# Mutating a minibinder against a DUF4160 protein

The target was a DUF4160 domain-containing protein, possibly represented by a single domain. Its binding site combined a helix, a strand and neighboring loops.

Target sequence: MPTIALFFGMVVQMYWRDHAPPHFHVFYQGYEGSIAIETGELIAGNLPKTAKRLLRDWTATHRTELLENWDRGRLQMPFNSIQGADYDD

Starting sequence of the 65-residue binder: SEEEEAIYALIVKIARLIDKNAGKMSEKTRNRLYKAAQDGDDADPTLEEMEAHLRAVEKVIAENQ

Backbone model:
Amino acid sequence: MPTIALFFGMVVQMYWRDHAPPHFHVFYQGYEGSIAIETGELIAGNLPKTAKRLLRDWTATHRTELLENWDRGRLQMPFNSIQGADYDD
Amino acid sequence: SEEEEAIYALIVKIARLIDKNAGKMSEKTRNRLYKAAQDGDDADPTLEEMEAHLRAVEKVIAENQ
Repeated sequence: MPTIALFFGMVVQMYWRDHAPPHFHVFYQGYEGSIAIETGELIAGNLPKTAKRLLRDWTATHRTELLENWDRGRLQMPFNSIQGADYDD
Repeated sequence: SEEEEAIYALIVKIARLIDKNAGKMSEKTRNRLYKAAQDGDDADPTLEEMEAHLRAVEKVIAENQ
């Protein structure tokens, strides 16, 4: 399954051989959006303002792990689960 | 601003509390509580609104022990 994190009602997914730039997908409260890993900013879809800020901060905290998962997806390797924002200090 | 940072920290605290107690709530209740903490596309929430929401979440958790 492509779910790599689940927190605050947000489902974070990545897919094998997804298109550039490096990004992940978020599903939350009927919204869908894609976040660029390098910037933490929304590049497709729509998410509530507070969710966007939370995901930007989460992305910054876990950028290395997200980029590793991107590379794993390019190589069709299993994704690593990433600790959600509910555990970040 | 300091107030904006305090509001955001409180939103994260509330969301964490909901997640920690997710097993004590229906999916519908969890989604309602998450939605009350979000601003949609309008104005940012106030510190007072988030403090009140924290108390509401704590009450729901206590009632569903």

The binder's first helix reached from target Arg53 and Asp57 to the target loops bearing Phe8 and Asp86. Its second helix and the following loop met target residues including Gly9, Tyr28 and Thr50. All structures and outcomes here were computed, and none was measured.

## The helices facing target Phe8

The first mutant, p.Asp19Glu, lengthened a helix 1 residue that hydrogen-bonded to the target's Phe8 backbone and lay against Phe8 and the like-charged Asp86. Predicted affinity decreased sharply. No reliable pose emerged, but the extra methylene may have misplaced the hydrogen-bonding group.

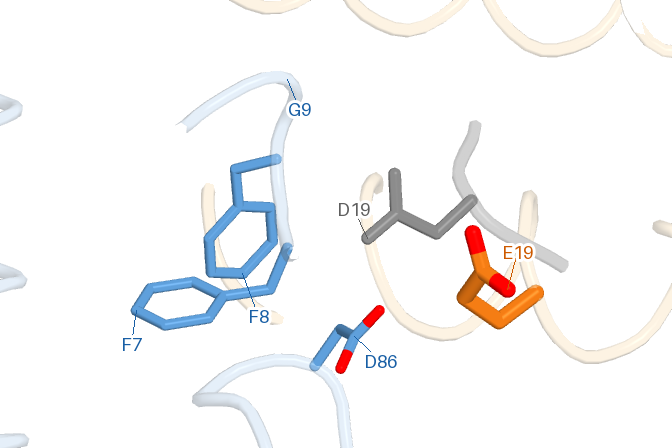
The p.Asp19Glu site, with the old side chain gray, the new one orange, and target Phe7, Phe8, Gly9 and Asp86 blue. Only one of the repeated predictions is pictured each time, with dashes for its possible hydrogen bonds; the description keeps to bonds found in a majority of the models.

In helix 2, p.Tyr34Ile replaced a ring resting on target Phe8 and Gly9. The mutant scored below the starting design. Its placement was uncertain; a short, branched side chain probably covered this loop less well.

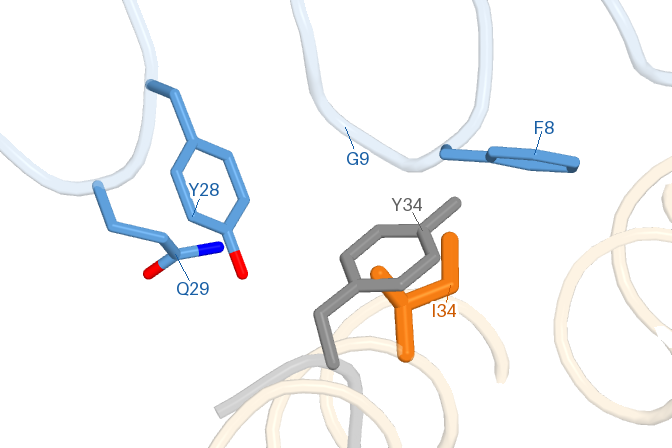
Mutation p.Tyr34Ile beside target Phe8 and Gly9.

Next door, p.Leu33Phe altered a residue with no lasting target contact. Predicted affinity increased greatly, making this the best design so far, and the mutation was carried forward. Binder Phe33 also lacked stable target contacts, although binder Asp39 gained a hydrogen bond to the target's Lys49 backbone. The benefit was presumably indirect, perhaps through packing within the binder.

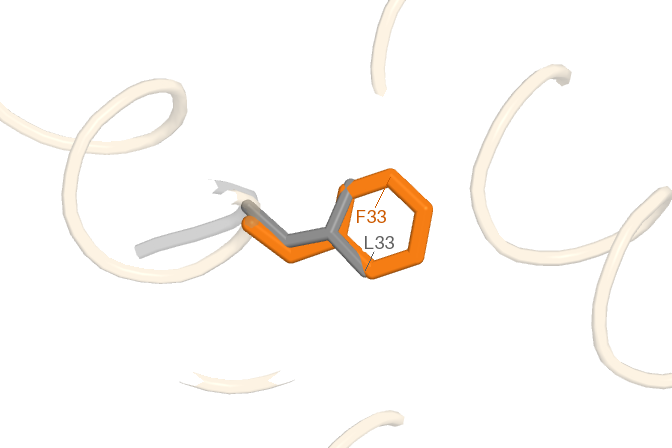
Mutation p.Leu33Phe, with no target residue near enough to draw.

## Contacts with the target's strand and loops

One mutant combined p.Gln38Ala, at a loop residue that touched and hydrogen-bonded to target Tyr28, with p.Val60Ala, at a helix 3 residue without persistent target contact. It ranked lower than the best design so far. Binder Ala38 still touched Tyr28 but lost the hydrogen bond. Binder Arg16 and Asp39 also lost bonds, which may have outweighed a new salt bridge from binder Lys20 to target Asp88. Neither mutation was tested alone.

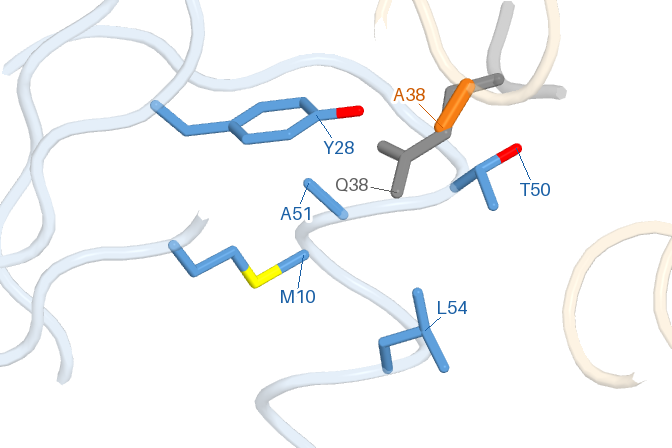
Mutation p.Gln38Ala among target Met10, Tyr28, Thr50 and Leu54.

Mutation p.Arg16Tyr replaced a helix 1 residue that lay against target Phe8 and Asp86 and hydrogen-bonded to the backbone of Ala85 and Asp88. It was computed to be highly unfavorable. The complex was poorly defined; tyrosine probably could not reproduce arginine's flexible reach and multiple hydrogen-bond donors.

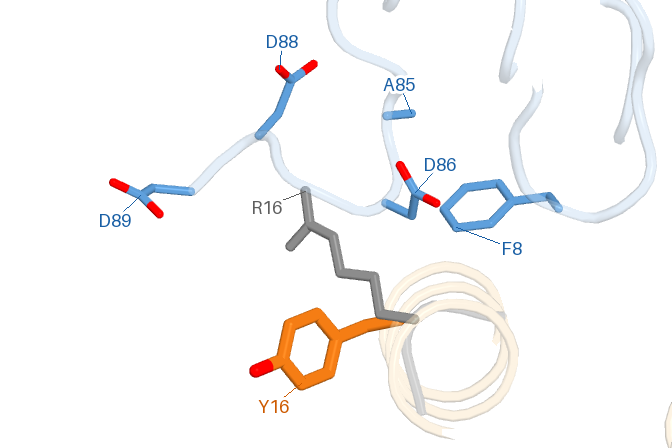
Mutation p.Arg16Tyr overlaid on the earlier pose, with target Phe8, Ala85, Asp86 and Asp88.

With p.Tyr34Arg, a long, charged side chain replaced the ring covering target Phe8 and Gly9. The mutant was expected to be a weaker binder. Arginine kept both contacts and added a hydrogen bond to the Phe8 backbone, while binder Arg16 lost contact with target Asp86. The new bond apparently did not compensate for the ring.

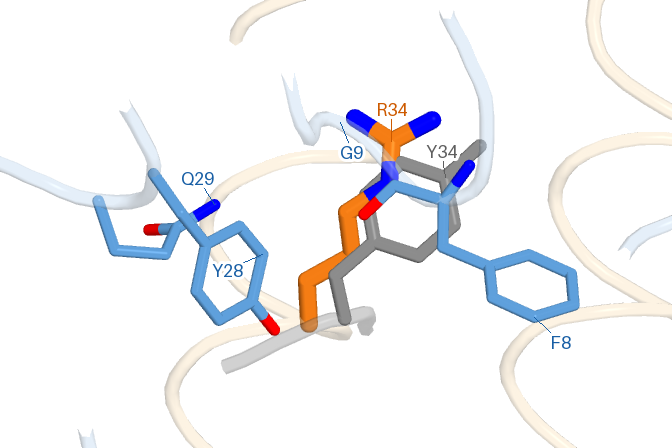
Mutation p.Tyr34Arg near target Phe8, Gly9, Tyr28 and Gln29.

## Across the target helix and adjoining surface

In helix 1, p.Tyr8Arg replaced a residue that leaned on target Arg53 and Leu54 and hydrogen-bonded to Asp57. It scored far below the best design so far. No dependable pose was found, though repulsion from target Arg53 may have compounded the loss of tyrosine's interactions.

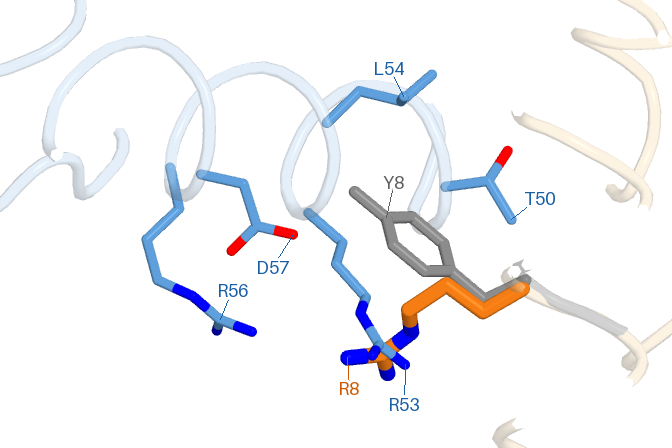
Mutation p.Tyr8Arg overlaid on the earlier pose, with target Arg53, Leu54 and Asp57.

The pair p.Asp19Leu and p.Gln38Leu replaced the hydrogen-bond partners of the target's Phe8 backbone and Tyr28, respectively. Predicted affinity fell steeply, and the binding mode was unresolved. The earlier sensitivity of binder position 19 made it a suspect, but the two effects could not be separated.

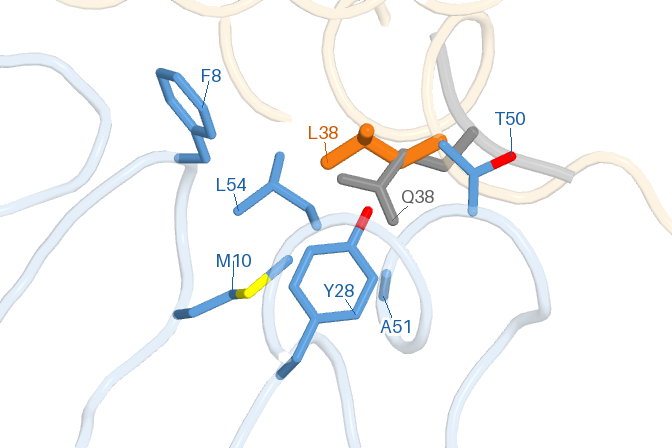
Mutation p.Gln38Leu among target Met10, Tyr28, Thr50 and Leu54.

Mutation p.Tyr8Phe removed only the hydroxyl that bonded to target Asp57. This mutant ranked much lower. The ring still met target Arg53 and Leu54, and now Thr50, but binder Arg16 lost its contacts with target Ala85 and Asp86. The hydroxyl therefore seemed to help position the whole helix.

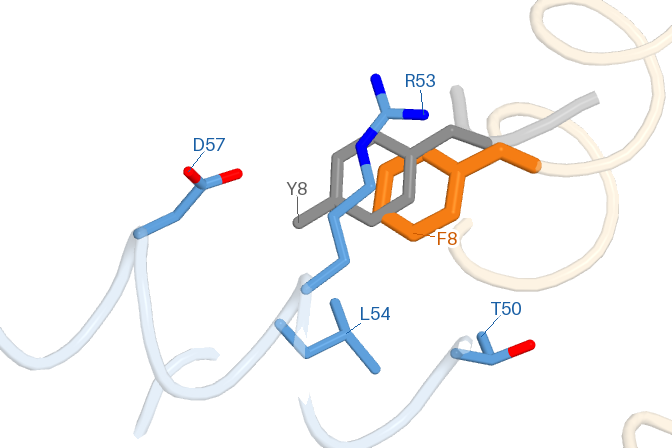
Mutation p.Tyr8Phe beside target Thr50, Arg53, Leu54 and Asp57.

Next, p.Glu4Asp changed a helix 1 residue lacking stable target contact, while p.Tyr8Trp enlarged the ring touching target Arg53, Leu54 and Asp57. Together they were computed to be strongly unfavorable, with no convincing pose. Tryptophan's bulk and lack of a hydroxyl were plausible causes, although neither mutation was isolated.

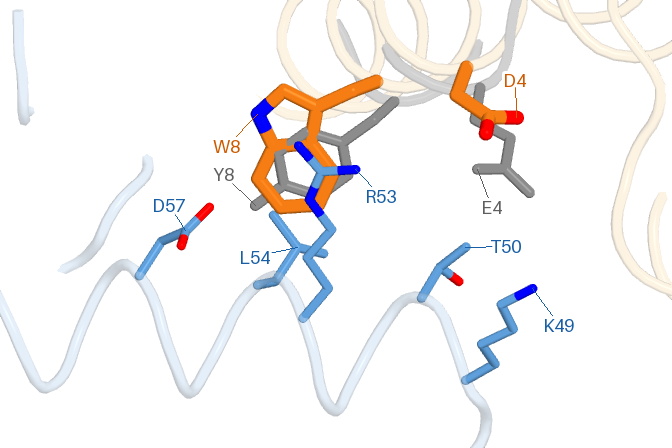
Mutations p.Tyr8Trp and p.Glu4Asp overlaid on the earlier pose, with target Arg53, Leu54 and Asp57.

## The polar margins

In helix 2, p.Asn31Asp added a charge to a residue that only grazed target Gln29. Predicted affinity decreased markedly. The glancing contact remained, while binder Arg16 lost its hydrogen bond to the target's Ala85 backbone. The local contacts did not explain so large an effect.

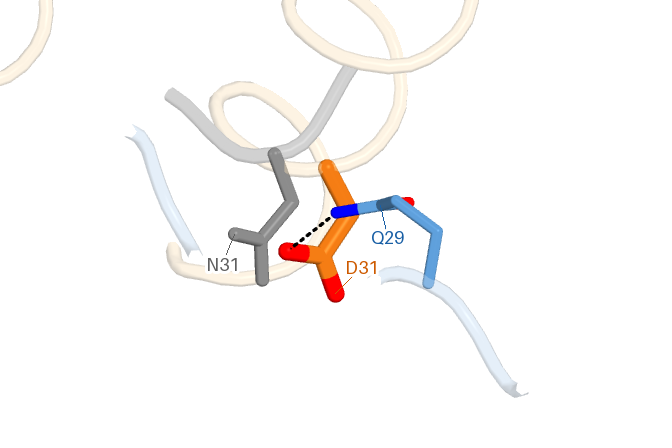
Mutation p.Asn31Asp next to target Gln29.

Another mutant joined p.Tyr34Met, at the ring over target Phe8 and Gly9, with p.Asp39Tyr, at a loop residue that touched target Pro48 and hydrogen-bonded to Lys49 and Thr50. It was expected to be a much weaker binder. It could not be placed reliably, and either the lost ring or the bulkier loop might have been responsible.

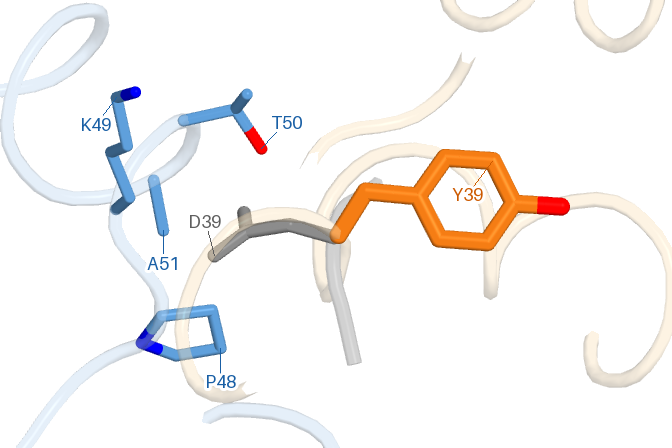
Mutation p.Asp39Tyr beside target Pro48, Lys49 and Thr50.

Mutation p.Glu5Leu removed the helix 1 carboxylate that formed a salt bridge with target Arg53. The mutant scored far below the best design so far. Leucine found no lasting partner, and the pose shifted. Binder Ile11 gained packing, but binder Tyr8 and Arg16 lost hydrogen bonds to target Asp57 and Ala85, respectively. The salt bridge probably helped keep the helix in register.

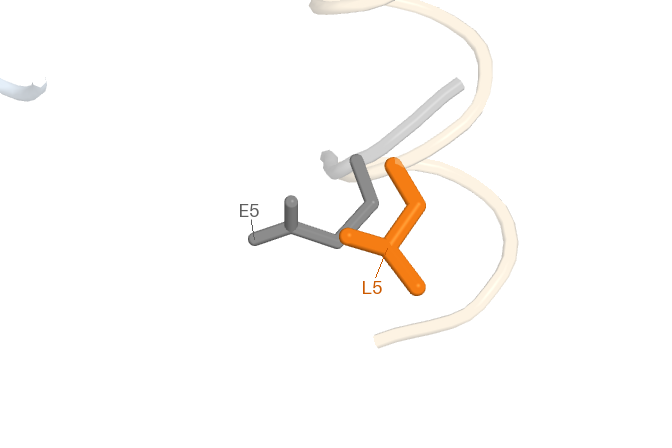
Mutation p.Glu5Leu, with the old binder overlaid on the new pose and no target residue near enough to draw.

## The binder's second helix and following loop

Mutation p.Asp39Gln put a longer, neutral side chain at the contact with target Pro48, Lys49 and Thr50. Predicted affinity was essentially unchanged, and the mutation was not retained. Glutamine merely brushed Pro48, suggesting that aspartate's hydrogen bonds had offered little net benefit.

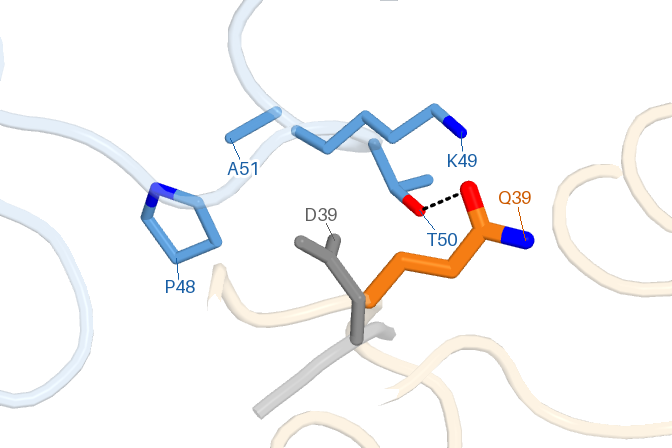
Mutation p.Asp39Gln near target Pro48, Lys49 and Thr50.

With p.Tyr34Asn, a small amide replaced the ring on target Phe8 and Gly9. The mutant ranked far lower. Its pose was uncertain, and asparagine probably offered too little surface to cover the loop.

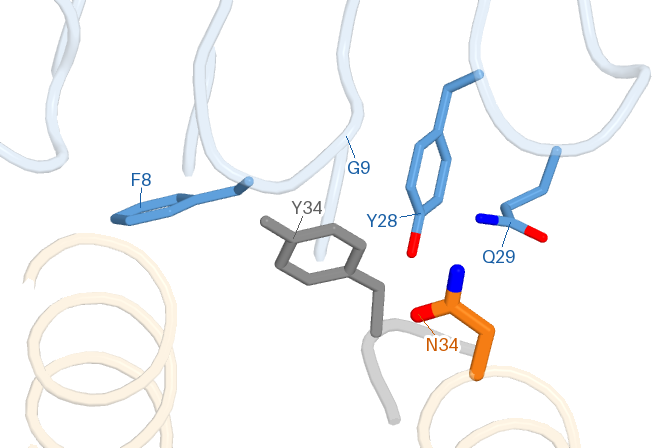
Mutation p.Tyr34Asn overlaid on the earlier pose, with target Phe8 and Gly9.

At the same contact, p.Tyr34Val introduced a small hydrophobic residue. This was computed to be very unfavorable, again without a well-defined complex. Since isoleucine and arginine had cost less, reach appeared to matter, with tyrosine's flat ring fitting best.

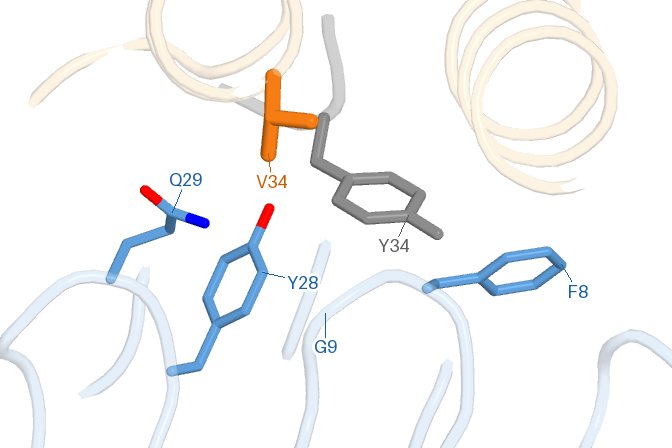
Mutation p.Tyr34Val beside target Phe8 and Gly9.

Mutation p.Gln38Ile exchanged the amide that touched and hydrogen-bonded to target Tyr28 for a branched hydrocarbon. Predicted affinity increased greatly, and the mutation joined p.Leu33Phe in the best design so far. Isoleucine nestled among target Met10, Tyr28, Thr50, Ala51 and Leu54. Binder Asp39 traded its bonds to the target backbone for one to Tyr28, and the backbone of binder Asn31 bonded to target Gln29. Filling a largely nonpolar pocket likely explained the gain.

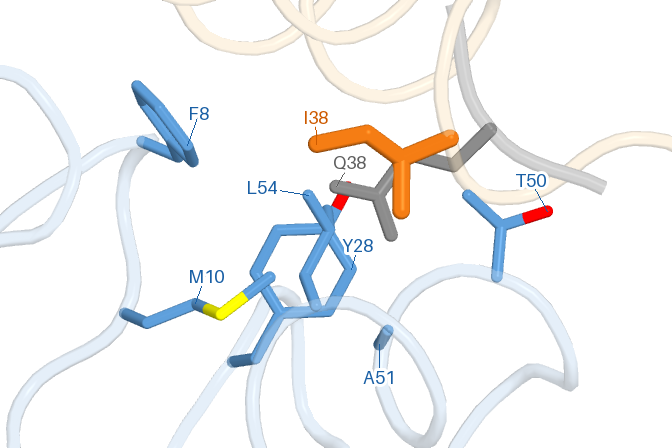
Mutation p.Gln38Ile among target Met10, Tyr28, Thr50, Ala51 and Leu54.

On this background, p.Ala15Leu enlarged a helix 1 residue touching target Phe8, and p.Asp39Ser shortened the residue contacting target Tyr28 and Pro48. The mutant was expected to be a stronger binder, and both mutations were kept. Leucine spanned target Phe8 and Leu54, while serine's backbone hydrogen-bonded to target Lys49 and Thr50. Binder Asp41 and Ala43 also gained bonds to Lys49, and binder Ile38 exchanged target Met10 for Pro48. Fuller packing, a better-seated loop or both may have helped.

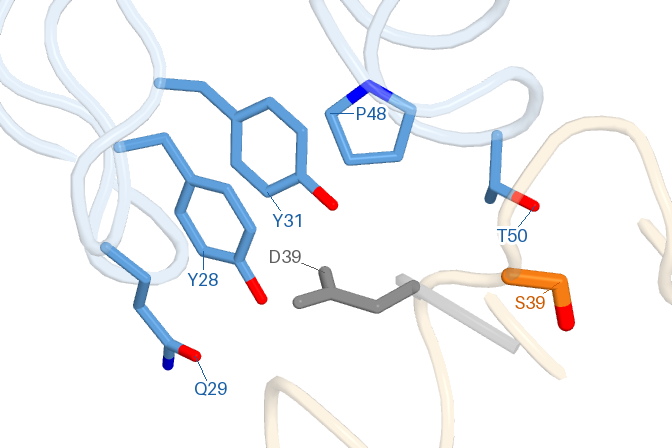
Mutation p.Asp39Ser near target Tyr28, Pro48 and Thr50.

## The whole interface

The best design overall carried p.Ala15Leu, p.Leu33Phe, p.Gln38Ile and p.Asp39Ser. It ranked far higher than the start, with a confidently predicted interface.

Final sequence: SEEEEAIYALIVKILRLIDKNAGKMSEKTRNRFYKAAISGDDADPTLEEMEAHLRAVEKVIAENQ

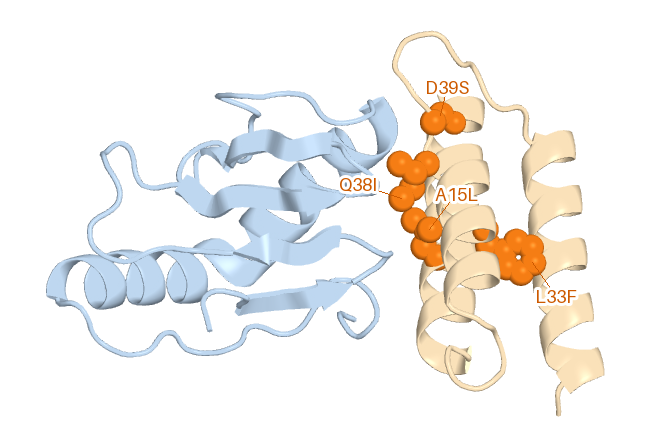
The final complex, with the target pale blue, the binder pale orange and the mutated side chains as orange spheres.

Against this target, the predictions favored a hydrophobic center flanked by precisely placed polar groups. Binder Ile38 filled the pocket beside target Tyr28, binder Tyr34 covered target Phe8 and Gly9, and binder Phe33 seemed to help indirectly. Hydrophobic Leu15 and small Ser39 in the binder were favored as a pair.

Along binder helix 1, the preferred residues were Glu5 for the charge of target Arg53, Tyr8 with its hydroxyl for target Asp57, and Arg16 and Asp19 for the target's loop backbones. The predictions argued against replacing these, even conservatively at positions 8 and 19, and against giving up the ring at binder position 34 or placing aspartate at position 31.